The starting design was a 112-residue nanobody set against a CBS domain-containing protein from Planctomycetota, which it met mainly through its CDR2 loop. Its structures and binding outcomes are all computed, with no affinity measurements behind them.

Target: MKTEVVTVEKGTAVIEAIGKLVKHNFTGLPVVDRENRVVGILSEKDVLALAISMDENPEEAGHKELKVEDFMTKDVVCVEATDSFTALCNCLMKNKFRRVPVVANGKLVGIISRKDIIAEIMNLQG

Starting nanobody: EVQLVESGGGLVQAGGSLRLSCVASGIILRGHTVAWYRQPPGNERDWVATINFHLEYYADSVKGRFTVSRDNAKNTLYLQMNSLEPEDTATYYCWDKDTKIWGQGTLVTVSS

Predicted starting complex, target first:
């Protein structure tokens, strides 16, 4: 079964974004703009920061819809759809997240994980 | 000398299918990152699909309709194009990342 790339748009309520992260059991959920450009990643650490924010500012839960971009990690490392296999491996070795967005012309076209690399190594031996 | 030669382009009606081939000589494509691009008339060259070993990536506009593949025994890259739309009309190029060589292109025209 082919897995589609699950993302959330900038401007989405952060609670909705957390719902997607939990539903799919991801450690990180890419955030894209309306042009499908990667603008951030929502992580478990970001969820903890939200919990602190809600505890410190309970009035905001009733009046202001918190947006995913207010809590996401903005320093996103991506790979290009045309990067070599070696470049993909190097990126995943250095990256703190286990999943790295794949982009073409700045737009999200996929996700690559350490699990995907391991699967490719096993295919090379078979 | 390294060469990439595309073939399989032509005129096809909307909803139809075509399979493009890109035959490499002077290199072995196995292990290379190889991609298809297309240039619609009067427009810039756009990325279509990439194959890197068994990792496949597609532009949103072709996802679900196009499939990239490689036959290592024939040293050939393929692009299977299904459910063609007039917007798919373009000259299609194969490109090898490792040598930075482009093919000459093959024209695909999709009529409505």
């Amino acid at each position: 079964m082919k897995t589609e790339v699950v993302t959330v748009e900038k401007g989405t309520a952060v609670i909705e974004a957390i719902g997607k992260l939990v539903k799919h059991n991801f450690t990180g959920l890419p955030v894209v703009d309306r042009e499908n450009r990667v603008v951030g990643i929502l992580s478990e650490k970001d969820v903890l920061a939200l919990a602190i924010s809600m505890d410190e500012n309970p009035e905001e839960a009733g009046h202001k819809e918190l947006k995913v971009e207010d809590f996401m990690t903005k320093d996103v490392v991506c790979v290009e759809a045309t990067d070599s296999f070696t470049a993909l491996c190097n990126c995943l070795m250095k990256n703190k997240f286990r999943r790295v967005p794949v982009v073409a012309n700045g737009k999200l076209v996929g996700i690559i994980s350490r699990k995907d690399i391991i699967a490719e190594i096993m295919n090379l031996q078979g | 000398e390294v060469q990439l030669v595309e073939s399989g382009g032509g005129l096809v009606q909307a909803g139809g299918s075509l399979r493009l081939s890109c035959v490499a000589s002077g290199i072995i494509l196995r292990g290379h990152t190889v991609a298809w691009y297309r240039q619609p008339p009067g427009n810039e060259r756009d990325w279509v699909a990439t194959i890197n070993f068994h990792l496949e990536y597609y532009a949103d506009s072709v996802k679900g309709r196009f499939t990239v593949s490689r036959d290592n025994a024939k040293n050939t890259l393929y692009l299977q194009m299904n459910s063609l739309e007039p917007e798919d009309t373009a000259t299609y190029y194969c490109w090898d990342k490792d040598t930075k060589i482009w093919g000459q292109g093959t024209l695909v025209t999709v009529s409505s």

Residues are numbered sequentially along each chain, not by an antibody scheme. The binder's T33, T50, N52 and W95 gathered around a target loop spanning A81 to S84. Its F53, H54 and L55 faced the target's helices, around F85 and E120, while its W47 and Y57 reached from target A81 to the strand residues nearby. Each mutant was made from the best design so far, the incumbent, and compared with it.

The first mutant, L55→E, was predicted to bind far more weakly than the incumbent. The binder's L55 had rested against target F85, I112 and E120, and with glutamate there the model found no convincing pose. A negative charge was probably ill suited to a site with hydrophobic walls and an acidic neighbor.

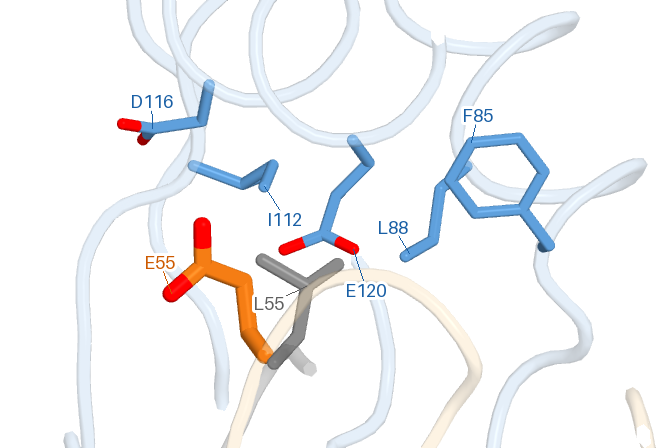
L55→E overlaid on the earlier pose, with the old side chain in gray, the new one in orange and target residues, including F85, I112 and E120, in blue. The close-ups each come from a single predicted structure, whose polar contacts are dashed; the text counts only contacts that most of the models share.

Applied to the incumbent, T33→P strongly disfavored binding in the prediction. This CDR1 threonine had leaned on target T82, and the mutant could not be placed reliably. Proline removes both the hydroxyl and the backbone NH, and may also have distorted the base of the loop.

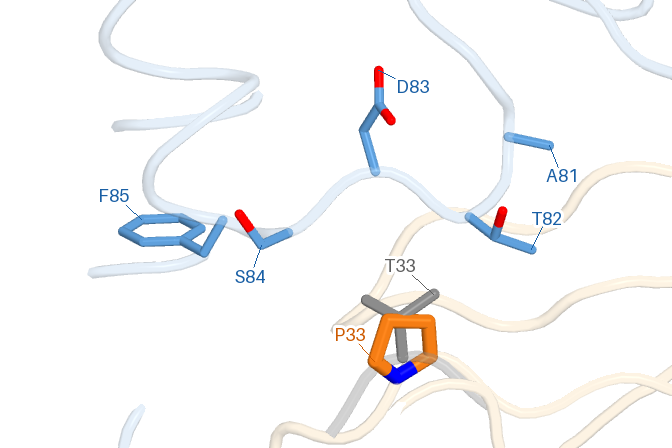
T33→P beside target T82, D83 and S84.

In the model, N52→G with F53→W appeared to leave the binder much worse at binding. Its N52 had hydrogen-bonded to the backbone of target D83 and touched F85, while its F53 lay against target F85 and L124. No dependable pose remained. Glycine has no side chain to make that bond and tryptophan may have been too bulky, but their effects could not be separated.

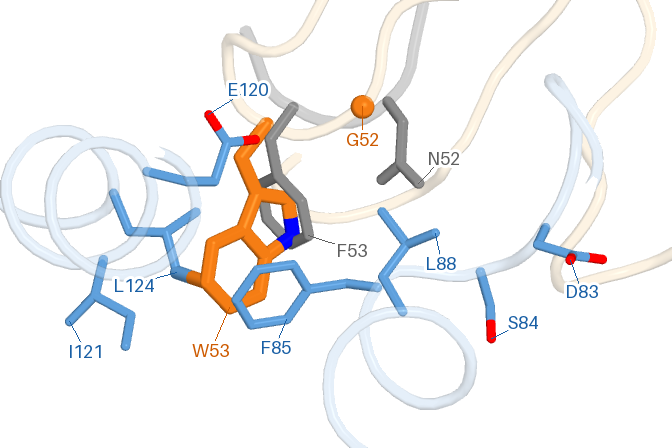
N52→G and F53→W near target D83, F85 and L124.

With F53→M and Y57→L, the binder was expected to rank far below the incumbent. The pair removed the rings that had covered target F85 and L124 (from position 53) and target A81 and V102 (from position 57), and the binding mode became uncertain. Both replacements were hydrophobic, suggesting that shape mattered at one or both sites.

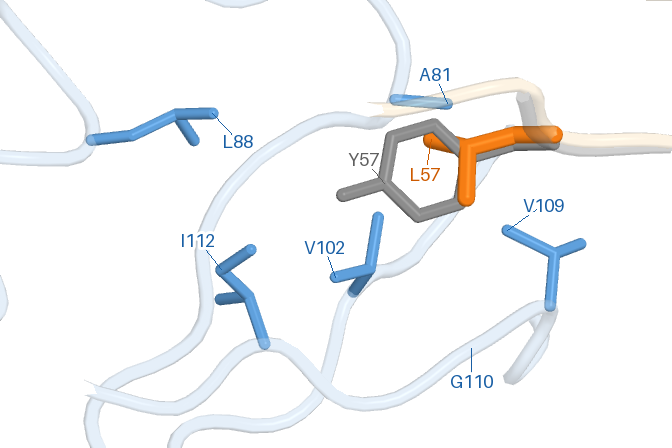
Y57→L laid onto the earlier pose, near target A81, V102 and G110.

H32→N together with F53→L was predicted to benefit binding, and this mutant became the incumbent. Binder position 32 had no lasting contact before or after. Leucine at 53 kept target F85 and traded L124 for E120, while the binder's K97 came to rest on target T82. A smaller, branched side chain may have fitted better between the helices, although an indirect effect of N32 was also possible.

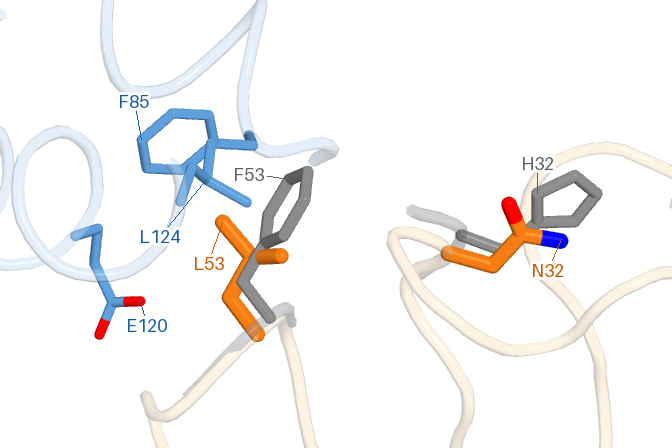
H32→N and F53→L, shown with target F85, E120 and L124.

Once H54→S was in the sequence, predicted affinity was higher, and the change was kept. The binder's histidine had hydrogen-bonded to target E120 through both backbone and side chain, and had pressed against E120 and N123. Serine preserved the bonding and gave up the packing. The ring was evidently dispensable, and a compact hydroxyl seemed a better partner for the carboxylate.

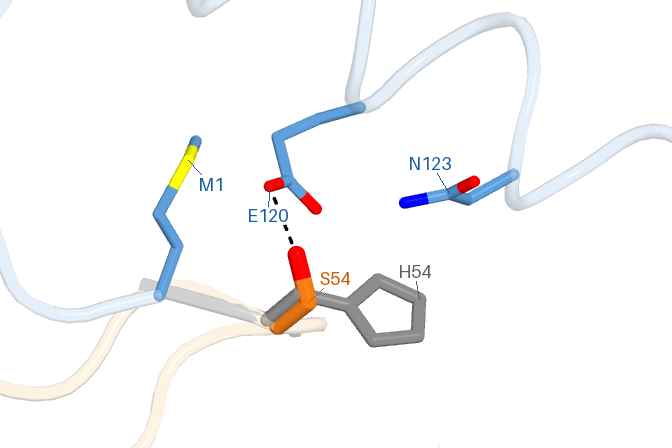
H54→S facing target E120 and N123.

The mutant carrying T50→S, N52→V and W95→R was predicted to bind much more weakly than the incumbent. The binder's S50 still bonded to the backbone of target A81 but no longer packed there. V52 kept target F85 but lost the bond to the D83 backbone, and R95 gave up the tryptophan's hold on target T82. A new contact between binder K97 and target D83 did not compensate. All three changes loosened the grip on the same target loop, so none could be singled out.

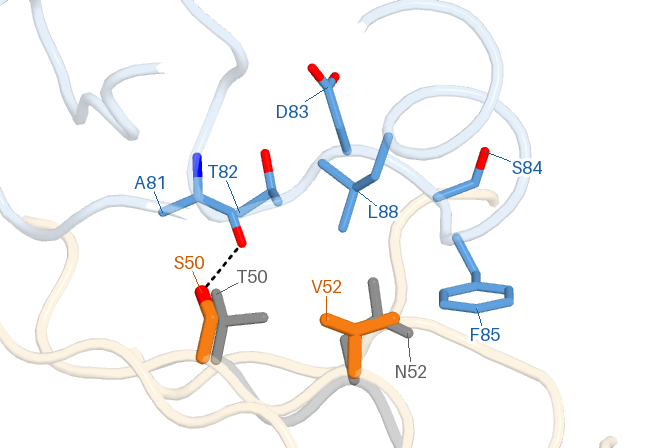
T50→S and N52→V along target A81, T82, D83 and F85.

Applied to the incumbent, R30→S was roughly binding-neutral in the model and was not carried forward. Neither side chain made steady contact from this CDR1 position, which probably explains why removing a long, charged residue mattered so little.

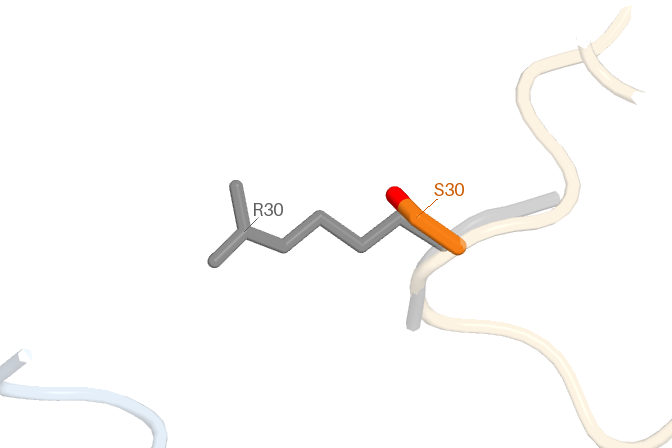
R30→S, with no target residue close enough to be drawn.

I28→S, G31→Y and K97→N together appeared to improve modelled binding, and all three entered the incumbent. The binder's new Y31 reached target L124, where glycine had offered nothing, and its T33 gained contact with target D83. Position 28 stayed out of the interface, while N97 only grazed target T82, D83 and S84, as the lysine by then did. The tyrosine's added hydrophobic contact was a plausible contributor, but it was not tested alone.

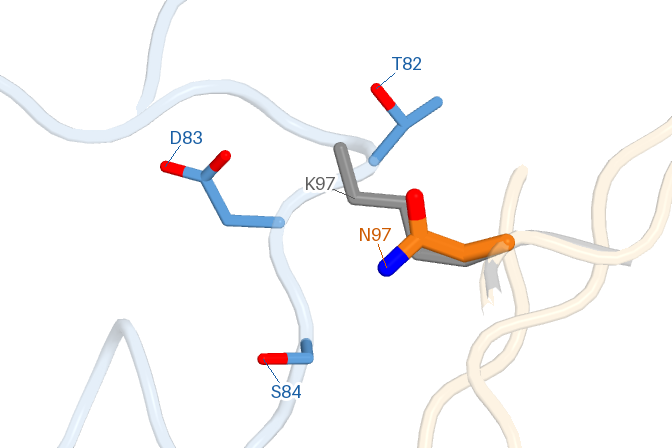
K97→N near target T82, D83 and S84.

With N97→F, the binder was predicted to fall far below the incumbent. This CDR3 asparagine had merely brushed target T82, D83 and S84, yet replacing it left no trustworthy pose. Such light contacts do not explain the size of the effect, though a rigid, nonpolar ring may have been a poor neighbor for that polar loop.

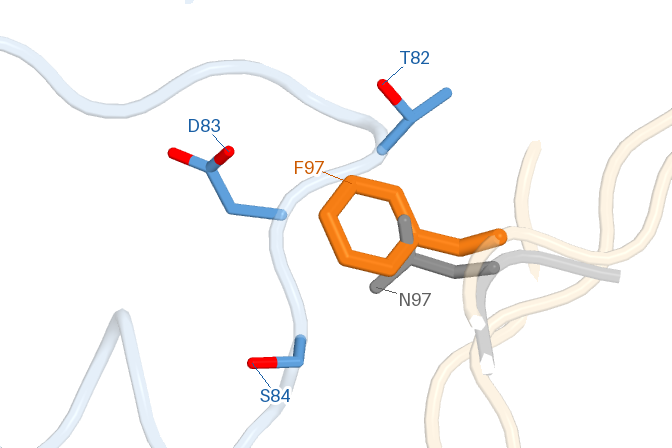
N97→F next to target T82, D83 and S84.

N52→R, L53→V and Y57→F were jointly predicted to be highly detrimental to binding. Much of the new interface looked attractive. The binder's R52 formed a salt bridge with target E120, the backbones of V53 and L55 bonded to that same glutamate, and S54 bonded to target N123. F57 kept the tyrosine's contacts with target A81, V102 and G110. However, position 52 lost its bond to the target's D83 backbone, V53 left target F85, and binder T33 lost D83. The binder seemed to have shifted toward the E120 helix at the expense of the loop.

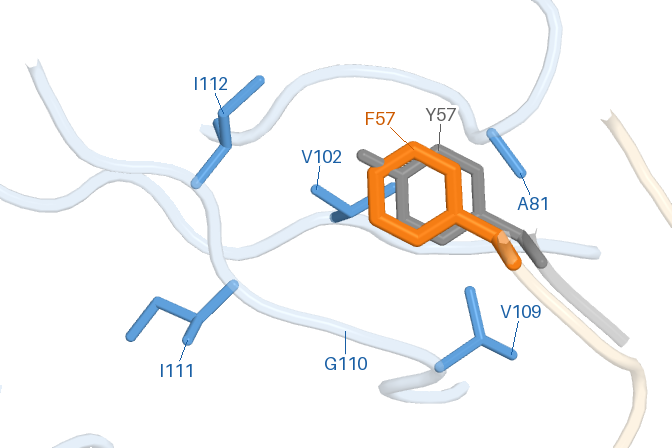
Y57→F against target A81, V102 and G110.

Once Y31→W, L53→P and S54→D were in the sequence, expected affinity was far lower. The binder's Y31 had touched target L124, L53 had by now settled among target F85, E120 and L124, and S54 had bonded to E120. The mutant had no credible pose. Aspartate would set like charges side by side and proline could strain CDR2, though the larger ring at 31 may also have contributed.

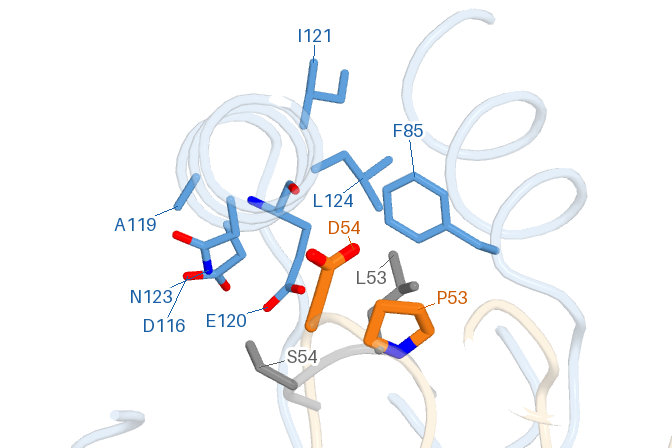
L53→P and S54→D overlaid on the earlier pose, near target F85, E120 and L124.

The L53→Y, S54→V mutant was predicted to show much weaker binding than the incumbent, and the model could not settle on a complex. Tyrosine brought bulk and a hydroxyl to the leucine's place among target F85, E120 and L124. Valine removed the side-chain donor that target E120 had been accepting. Either could have been responsible.

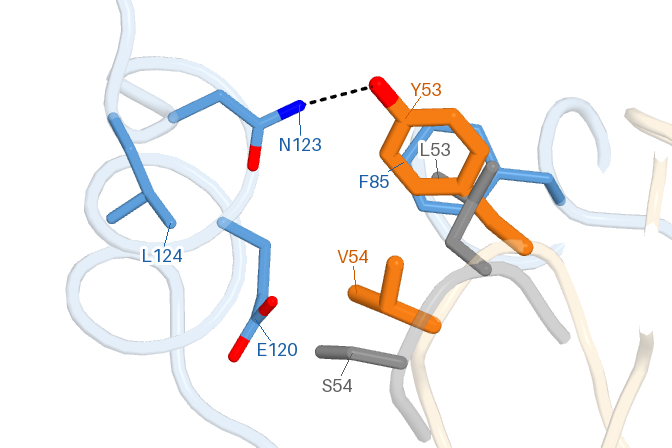
L53→Y and S54→V near target F85, E120 and L124.

Applied to the incumbent, T50→V with Y58→D heavily disfavored modelled binding. The binder's T50 had both touched target A81 and bonded to its backbone, whereas Y58 had only skimmed target V109. The resulting pose was unreliable. Valine has threonine's shape without its hydroxyl, making the lost bond a natural suspect, although the new charge at 58 could not be excluded.

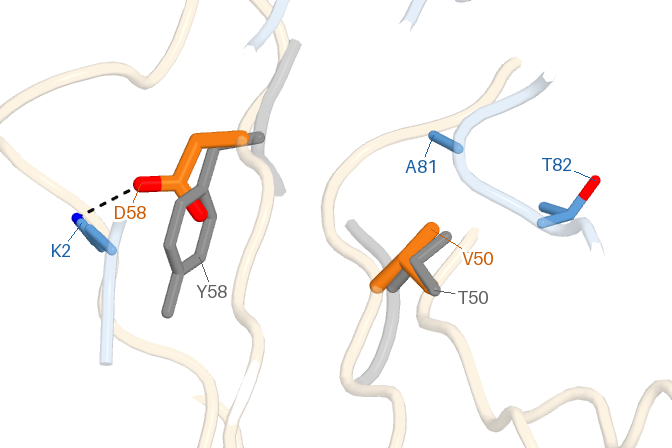
T50→V and Y58→D, shown with target K2, A81 and T82.

In the model, Y57→H with Y58→N appeared to leave the binder far worse at binding. H57 kept target V102 and reached I112 but let go of A81 and G110, while N58 made only glancing contact with target K2 and V109. Elsewhere, binder E56 met target K2 and binder K63 bonded to the backbone of target V109, without making up the difference. The smaller, more polar ring may have covered this nonpolar patch poorly.

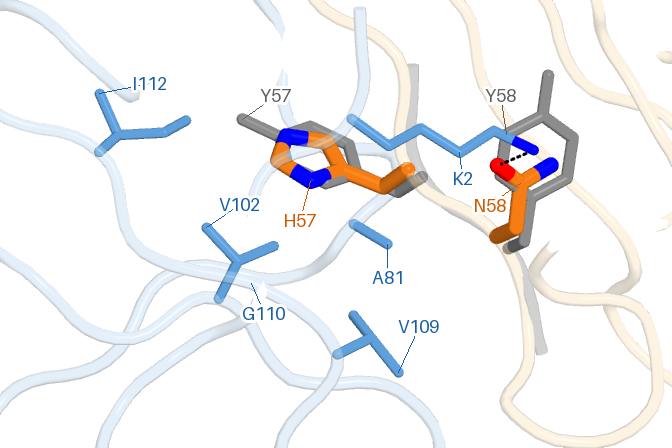
Y57→H and Y58→N near target A81, V102, V109 and I112.

With Y31→S, L55→F and N97→K, the binder was expected to rank below the incumbent. Its F55 spread beyond leucine's partners, target I112 and E120, to F85, L88, D116 and I117. Binder K97 also met target T82, and binder Y57 met target V109. Against that, S31 lost target L124 and binder T33 lost target D83. Broader contact did not yield a better prediction, though phenylalanine itself was not necessarily the cause.

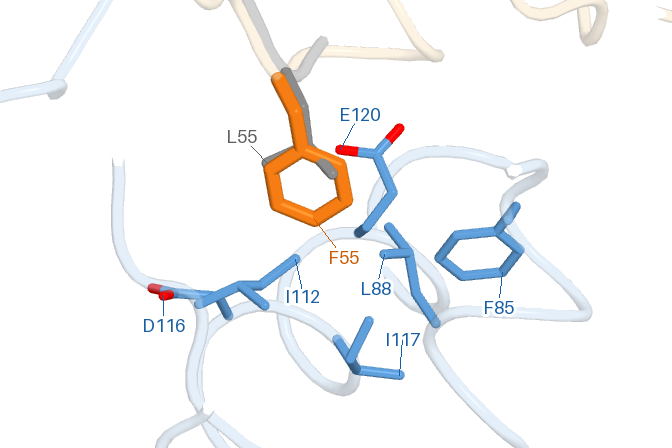
L55→F among target F85, L88, I112 and E120.

T50→M was predicted to be severely detrimental to binding and gave no well-defined pose. Methionine is longer than threonine and cannot donate its hydrogen bond to the backbone of target A81. Taken with the serine and valine mutants, this suggested that binder position 50 needed both a hydroxyl and a snug, branched shape.

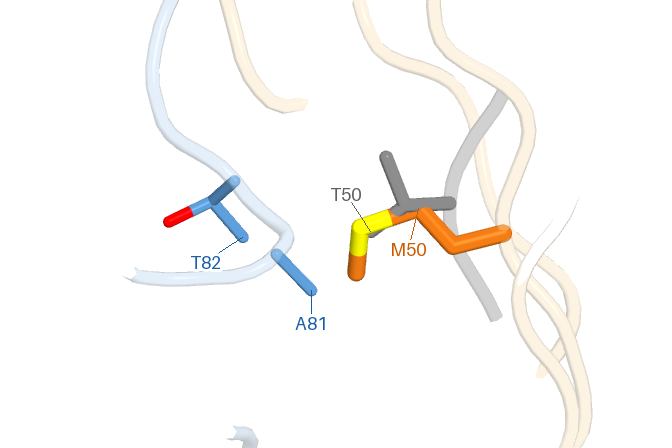
T50→M beside target A81 and T82.

Once T33→I and S54→K were in the sequence, computed affinity was much lower, and the binder's placement was uncertain. Its T33 had lain against target T82 and D83 and bonded to the D83 backbone, which isoleucine's side chain cannot do. Lysine at 54 might have complemented the charge of target E120, but was perhaps too long for serine's close fit. The two effects remained entangled.

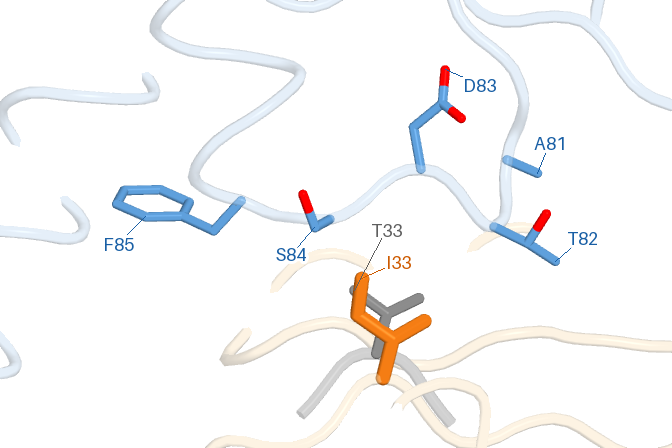
T33→I alongside target T82, D83 and S84.

The best design overall carried I28→S, G31→Y, H32→N, F53→L, H54→S and K97→N. It was predicted to bind far better than the starting design, with moderate confidence in the modelled interface.

Final nanobody: EVQLVESGGGLVQAGGSLRLSCVASGISLRYNTVAWYRQPPGNERDWVATINLSLEYYADSVKGRFTVSRDNAKNTLYLQMNSLEPEDTATYYCWDNDTKIWGQGTLVTVSS

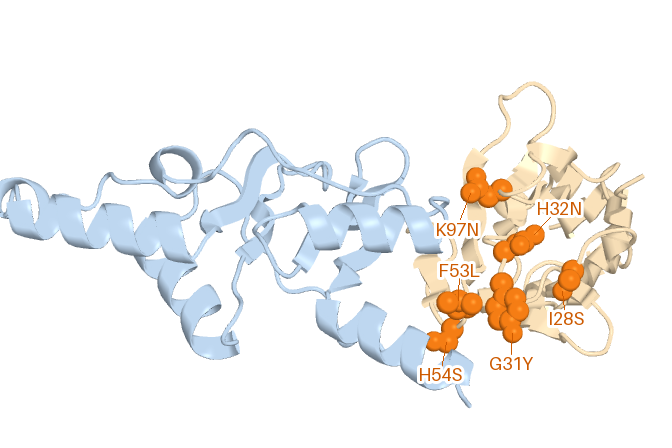
The final complex, with the target in pale blue, the binder in pale orange and the side chains that differ from the start as orange spheres.

For this target, the predictions favored small polar side chains gripping the backbone of its A81–D83 loop: threonine at binder positions 33 and 50 and asparagine at 52, with W95 resting on target T82. At the target's helices they favored leucines at binder positions 53 and 55, serine at 54 to hydrogen-bond with target E120, and Y31 reaching target L124. The binder's W47 and Y57 supplied broad aromatic cover for target A81 and the neighboring strands. Several of these preferences rested on combined changes and are tentative.

The predictions argued against acidic residues near target E120, proline at binder positions 33 or 53, and phenylalanine at 97. Most consistently, they disfavored giving up the hydrogen bonds to the target loop's backbone, even when new contacts appeared elsewhere.